The starting design was a 92-residue helical minibinder set against Matrilin-4 from Sordariales, possibly a single domain of that protein. All structures and binding effects described here were predicted computationally; none was measured.

Target sequence: MAIPIASVGANRDVAEAIRNLLLPEYDVTHTCLDIGTALSELPAICSGQLETEISSGLGTNVERPISERLPPRAIVFGGGVPDDQVVAVTGVVHATAPNVKTVRVTREDIASAGADGPNPEVITEVLRKKLSEISL

Starting design: SIERLIERLKRVYDEAKNNDGSDEELVEELVKMFREIREIMQEAKKEEEDEDEEAEEERNTIAHLKFMIVLLLKSILERNREEQEEDDEDDF

In silico complex, binder last:
């Protein structure tokens, strides 16, 4: 029942916490922690190349047999990911998988939700709201 | 065509190397090239596949083009990050 999604983040520990907190509704199957792997891995997995390596080692697909993997229906971007990188990853992914949705949590979003810094629980609540507002 | 994509890639590489044009324009061009490769591969797949050496060589060339486009995108994007590096270790 969990909706498969991918994530791009700058901080491994925060990304891992977010993955855990987004369950059970959203399953973060594939996380990238740098632009190079995001540009190579996300277009592949989103277009159905389910054997794509998860070089970060973070994501529920790491322990999942290839035959049980599903392509992500959305990519979530953390506020630590620069704007130009979000644009580039989105563009390359949409070139091969145009129906994949993108969602971004900015530092402004976190501040508006009442947090003074990165708080995985606040980030998760912002993400849940944004993900619920798009058609997956 | 593949030949046209090779020429465009060489031009973008030279522009990036010489700092000609804006990085935004270069990234946009590279993303467009990536999409064109996808369209070429889809068109080739519609035609009945031929397993001769020429078809294999074309597929290898396309794979190299995709790899080079990703490398150049990475290079341009990382160049900008180095100039604007910030302490983001606590952020998602």
């Amino acid at each position: 029942m969990a909706i498969p999604i991918a994530s791009v983040g700058a901080n491994r520990d925060v990304a891992e916490a977010i993955r855990n907190l987004l369950l059970p509704e959203y399953d973060v199957t594939h996380t990238c922690l740098d632009i190079g792997t995001a540009l190579s891995e996300l277009p592949a997995i989103c277009s159905g190349q389910l054997e794509t390596e998860i070089s970060s080692g973070l994501g529920t697909n790491v322990e999942r047999p290839i035959s049980e993997r599903l392509p992500p229906r959305a990519i979530v971007f953390g506020g630590g990911v620069p704007d130009d990188q979000v644009v580039a990853v989105t563009g390359v992914v949409h070139a091969t998988a145009p129906n994949v949705k993108t969602v971004r949590v900015t530092r402004e979003d976190i501040a508006s939700a009442g947090a003074d810094g990165p708080n995985p629980e606040v980030i998760t609540e912002v993400l849940r709201k944004k993900l619920s507002e798009i058609s997956l | 065509s593949i030949e046209r994509l090779i020429e465009r890639l060489k031009r973008v590489y030279d522009e990036a190397k010489n700092n000609d044009g804006s990085d935004e324009e270069l990234v946009e061009e590279l993303v467009k090239m990536f999409r064109e490769i996808r369209e070429i591969m889809q068109e080739a797949k519609k035609e009945e596949e031929d397993e001769d050496e020429e078809a294999e060589e074309e597929r290898n060339t396309i794979a190299h083009l995709k790899f080079m486009i990703v490398l150049l995108l990475k290079s341009i994007l990382e160049r900008n990050r180095e100039e604007q590096e910030e302490d983001d270790e606590d952020d998602f």

On the binder's second helix, V31, F34, R35 and R38 lay against target G91, V92, A95 and T96, respectively. On its third, L73, K74, L77 and E78 covered target I35, G36, L39, D84 and Q85. In the binder's tail, D91 hydrogen-bonded to the backbone of target G80. The terminal F92 sat among target S7, G9, V14, A15, I18, V76, F77, G78 and I123, with a backbone hydrogen bond to target A10.

The first variant, V31I/D91Q, scored above the start and became the working design. Binder I31 kept the contact with target G91. Binder Q91 exchanged the aspartate's bond to target G80 for a backbone bond with target N11 and contact with R107, while the backbone bond of binder F92 moved from target A10 to G79. A better-seated tail may explain the gain, but neither substitution was tested alone.

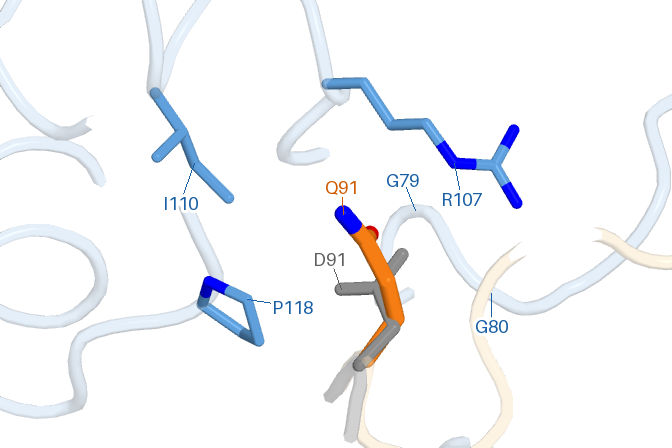
D91Q near target G79, G80, R107, I110 and P118, with the old side chain gray, the new one orange and target residues blue. Throughout, dashed lines are the polar contacts of just the one model drawn; a bond that most other predictions lack is treated as absent in the text.

F34L/K74I ranked lower than the working design and was dropped. Binder F34 had by now spanned target V92, A95 and T96, whereas leucine reached only V92. Binder I74 kept target G36 and added L39, which binder L73 lost. The smaller side chain at 34 may have covered the helix less well, though either substitution could be responsible.

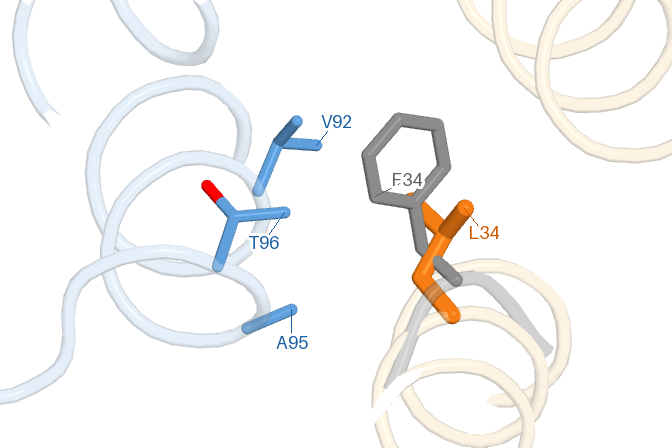
F34L beside target V92, A95 and T96.

With D90Q/F92T, the modelled interface deteriorated sharply. Binder D90 had rested on target P118, and binder F92 had filled a largely hydrophobic pocket. The variant could not be placed reliably, so its contacts are unknown. A small, polar threonine would probably leave that pocket underfilled, although D90Q may also have contributed.

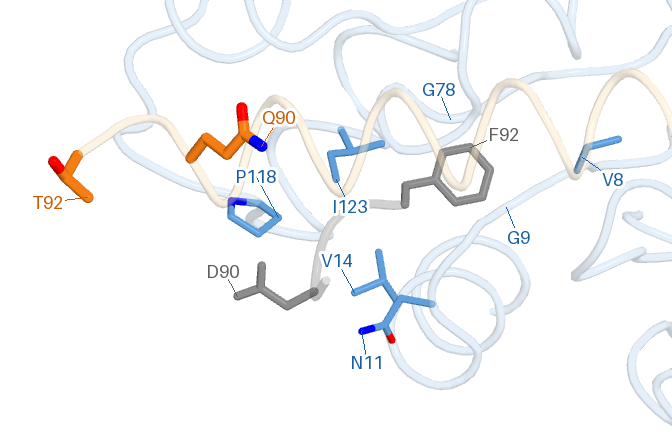
D90Q/F92T laid onto the earlier design's pose, with target V8, G9, N11, V14, G78, P118 and I123.

V70L outperformed the working design in silico and was kept. On the binder's third helix, valine had touched only target L39; leucine reached target V92 as well. The longer hydrophobic side chain apparently bridged the two target helices. Binder L77 also gained contact with target Q85, while the tail lost backbone bonds to target N11 and G79.

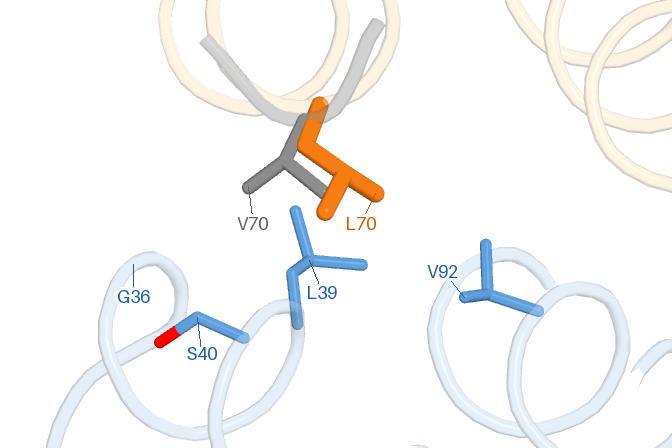
V70L among target G36, L39, S40 and V92.

D90N ranked about level and was not adopted. Binder D90 had only grazed target P118, and asparagine found no lasting partner, suggesting that the charge mattered little. Elsewhere, binder L70 lost target L39 and binder F92 lost target F77, without evident cost.

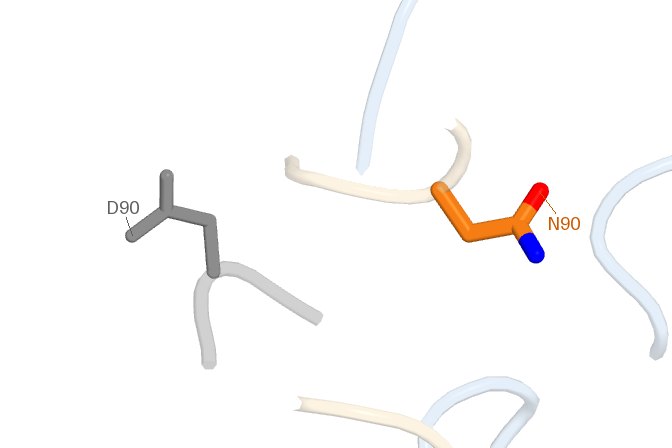
D90N, with the old binder laid onto the new pose and no target residue close enough to draw.

E57R made no appreciable difference and was set aside. Neither side chain at this third-helix position held a contact with the target, which probably explains why charge reversal was tolerated. Binder F92 gained target V76, and binder R38 lost a hydrogen bond to target A95.

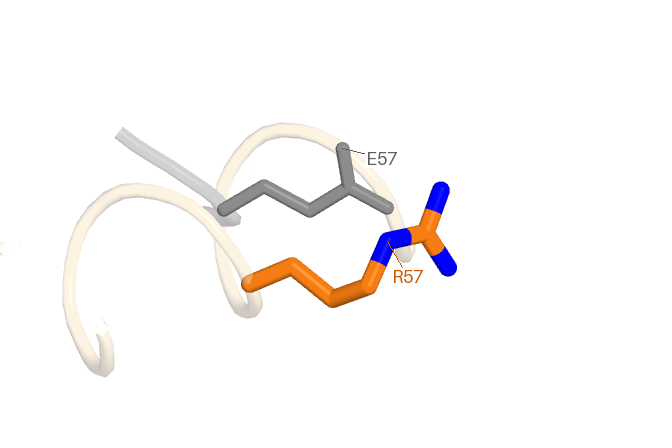
E57R, with no target residue near enough to show.

Another charge reversal, E89K, scored on a par with the working design, which stayed in place. A glancing contact with target N11 became a backbone hydrogen bond, and binder Q91 picked up target P118. Backbone bonding does not require lysine, so the new charge may have added little.

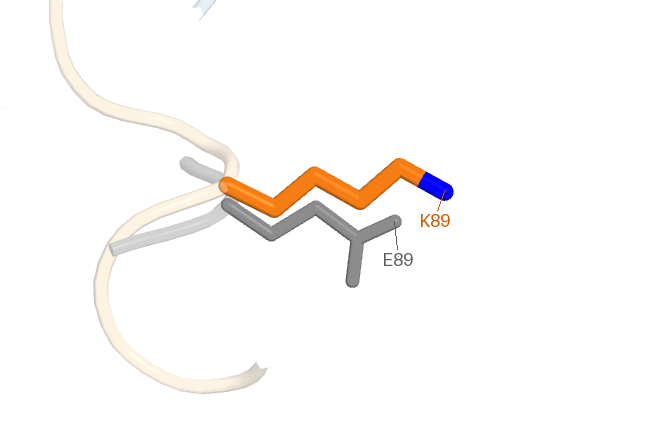
E89K, with no target residue within drawing range.

D88N left the ranking essentially unchanged and was not kept. The salt bridge from binder D88 to target R107 became a hydrogen bond from asparagine. The neutral amide seems to have been an adequate replacement.

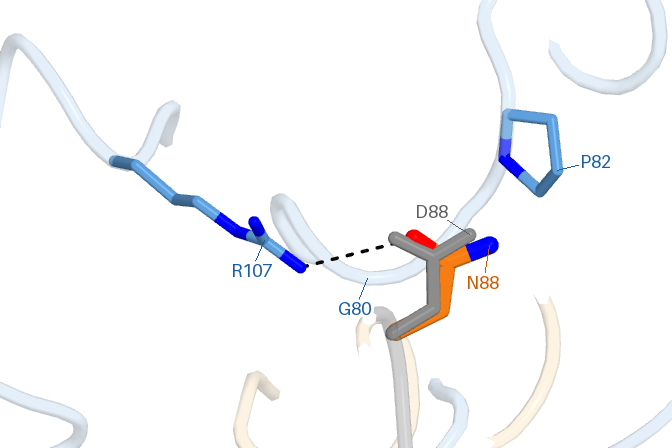
D88N with target G80, P82 and R107.

Q84I performed much like the working design and was passed over. Both glutamine and isoleucine at this binder loop position merely brushed target P82, so the added hydrophobicity apparently found little to cover. New contacts from binder E89 to target N11 and binder F92 to target V76 brought no clear benefit.

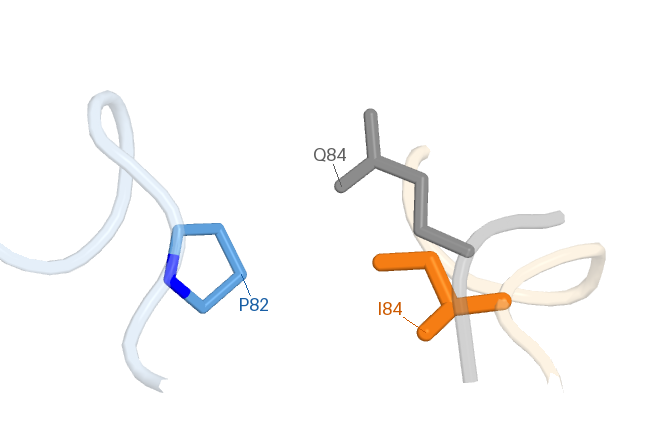
Q84I next to target P82.

With R38M/Q84R, the modelled interface improved, and both substitutions entered the working design. Binder R84 settled against target P82 and formed a salt bridge with target D84. Binder M38 kept target T96 but gave up arginine's packing and hydrogen bond at target A95. Binder F34 also lost target T96, and binder L70 lost target V92, so the bridge seen earlier did not persist. The new charge pair is a plausible source of the gain, but its effect was not separated from that of methionine.

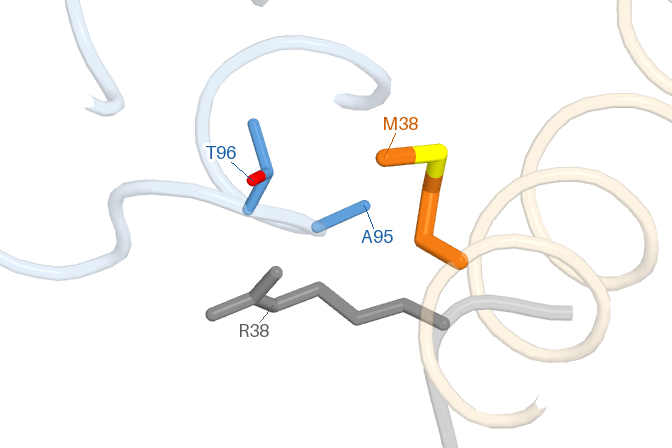
R38M beside target A95 and T96.

E56S/E78I scored about the same and was not carried forward. Binder position 56 had no stable target contact before or after, and binder I78 lay against target I35 as glutamate had. The carbon portion of glutamate's side chain may already have supplied enough packing.

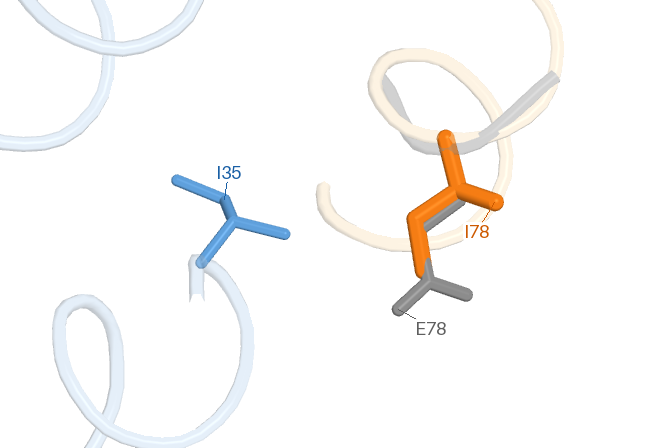
E78I against target I35.

F34L/Q91N scored far below the working design. Binder L34 again touched only target V92, losing A95. Binder Q91 had contacted target G80, R107 and P118, but the shorter asparagine met only G79. The backbone bond of binder F92 shifted from target G80 to A10, and binder L70 lost target L39, though binder I31 gained target A88. Both variants containing F34L had fared poorly, which casts suspicion on it without isolating it from the rearranged tail.

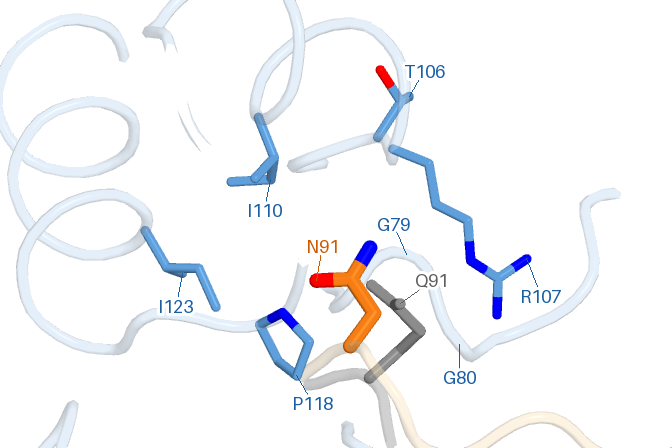
Q91N among target G79, G80, T106, R107, I110, P118 and I123.

Q91W ranked alongside the working design, so glutamine stayed. Tryptophan kept target R107 and P118, traded G80 for I110 and G117, and made a backbone bond with target N11. Meanwhile, binder F92 lost target V76 and F77. The site evidently had room for a large ring, but wider contact did not improve predicted binding.

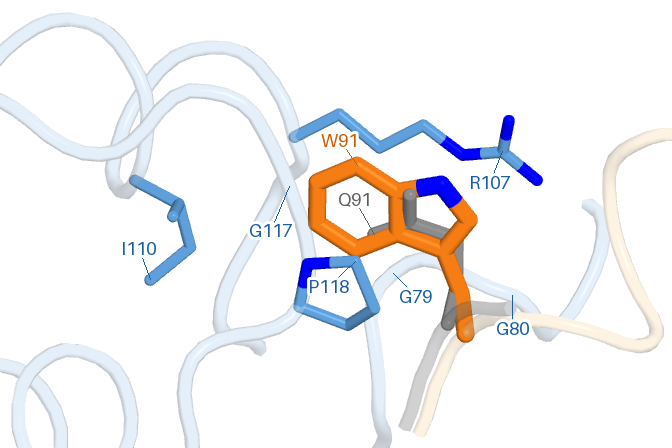
Q91W with target G79, G80, R107, I110, G117 and P118.

The combination D90N/Q91W was also roughly neutral and was not retained. Binder W91 repeated its contacts, while binder N90 skimmed target V14 as well as the N11 and P118 that aspartate had brushed. This time binder F92 lost nothing, so disturbance of its pocket cannot by itself explain why tryptophan failed to help.

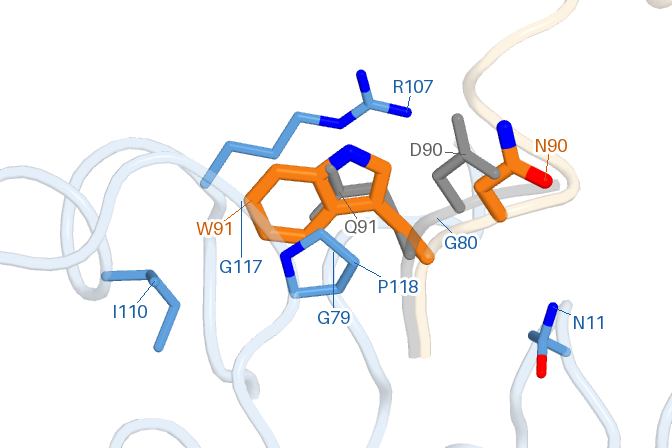
D90N/Q91W near target N11, G79, G80, R107, I110, G117 and P118.

E83R/Q91W came out about even, leaving the working design as it was. Binder position 83 had no steady partner with either charge, and W91 sat as before, with binder F92 again losing target V76 and F77. Binder R81 gained a hydrogen bond to target G80 and contact with P82, and binder I31 reached target A88. The contacts do not explain the lack of improvement.

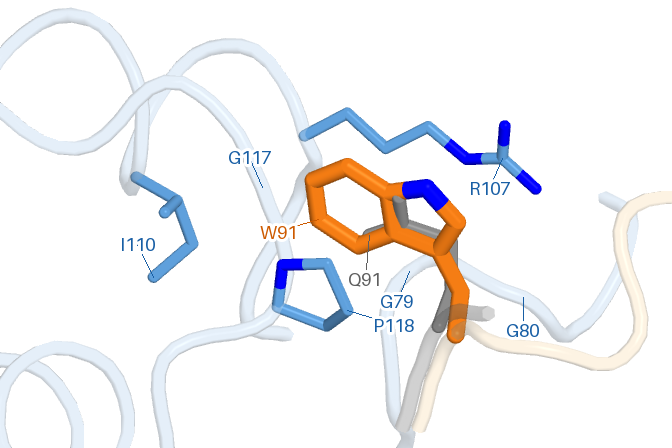
Q91W, from E83R/Q91W, beside target G79, G80, R107, I110, G117 and P118.

D88N/D90N scored much the same as the working design and was left out. The binder's two aspartates had only fleeting contacts by this stage, and the asparagines kept just light touches on target R107 and P118, respectively. Binder I31 gained target A88. As the single substitutions had suggested, these charges appeared dispensable.

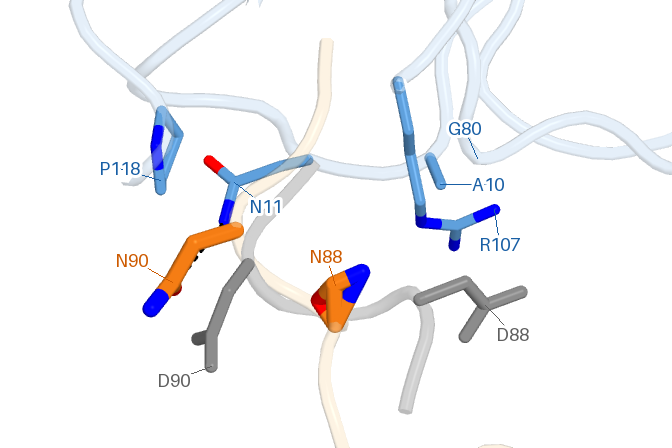
D88N/D90N with target A10, N11, G80, R107 and P118.

The best design overall carried V31I/R38M/V70L/Q84R/D91Q. It ranked far higher than the start, and its interface was predicted with confidence.

Final design: SIERLIERLKRVYDEAKNNDGSDEELVEELIKMFREIMEIMQEAKKEEEDEDEEAEEERNTIAHLKFMILLLLKSILERNREEREEDDEDQF

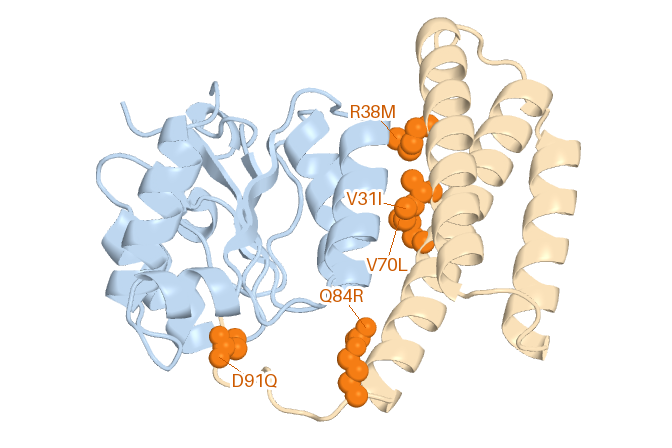
The final complex, with the target pale blue, the binder pale orange and side chains that differ from the start as orange spheres.

Taken together, the predictions favored a binder that filled the pocket around target V14, I18, V76 and I123 with the aromatic F92, whose backbone bonded to target G79 and G80. At binder position 91, glutamine or tryptophan reached target R107 and P118 and served about equally well. On the binder's helices, the favored side chains were hydrophobic: leucine at 70 against target L39, the only gain traced to a single substitution, and phenylalanine at 34 across target V92 and A95. Binder L73 and L77 extended this surface but were never varied. Binder I31, M38 and R84, the last pairing with target D84, were favored as members of double substitutions, as was Q91.

The changes to avoid, each seen only in combination, were smaller side chains in place of binder F92, F34 or Q91, with K74I and D90Q also under suspicion. Altering the charge at binder positions 56, 57, 78, 83 and 88 to 90 offered no predicted advantage.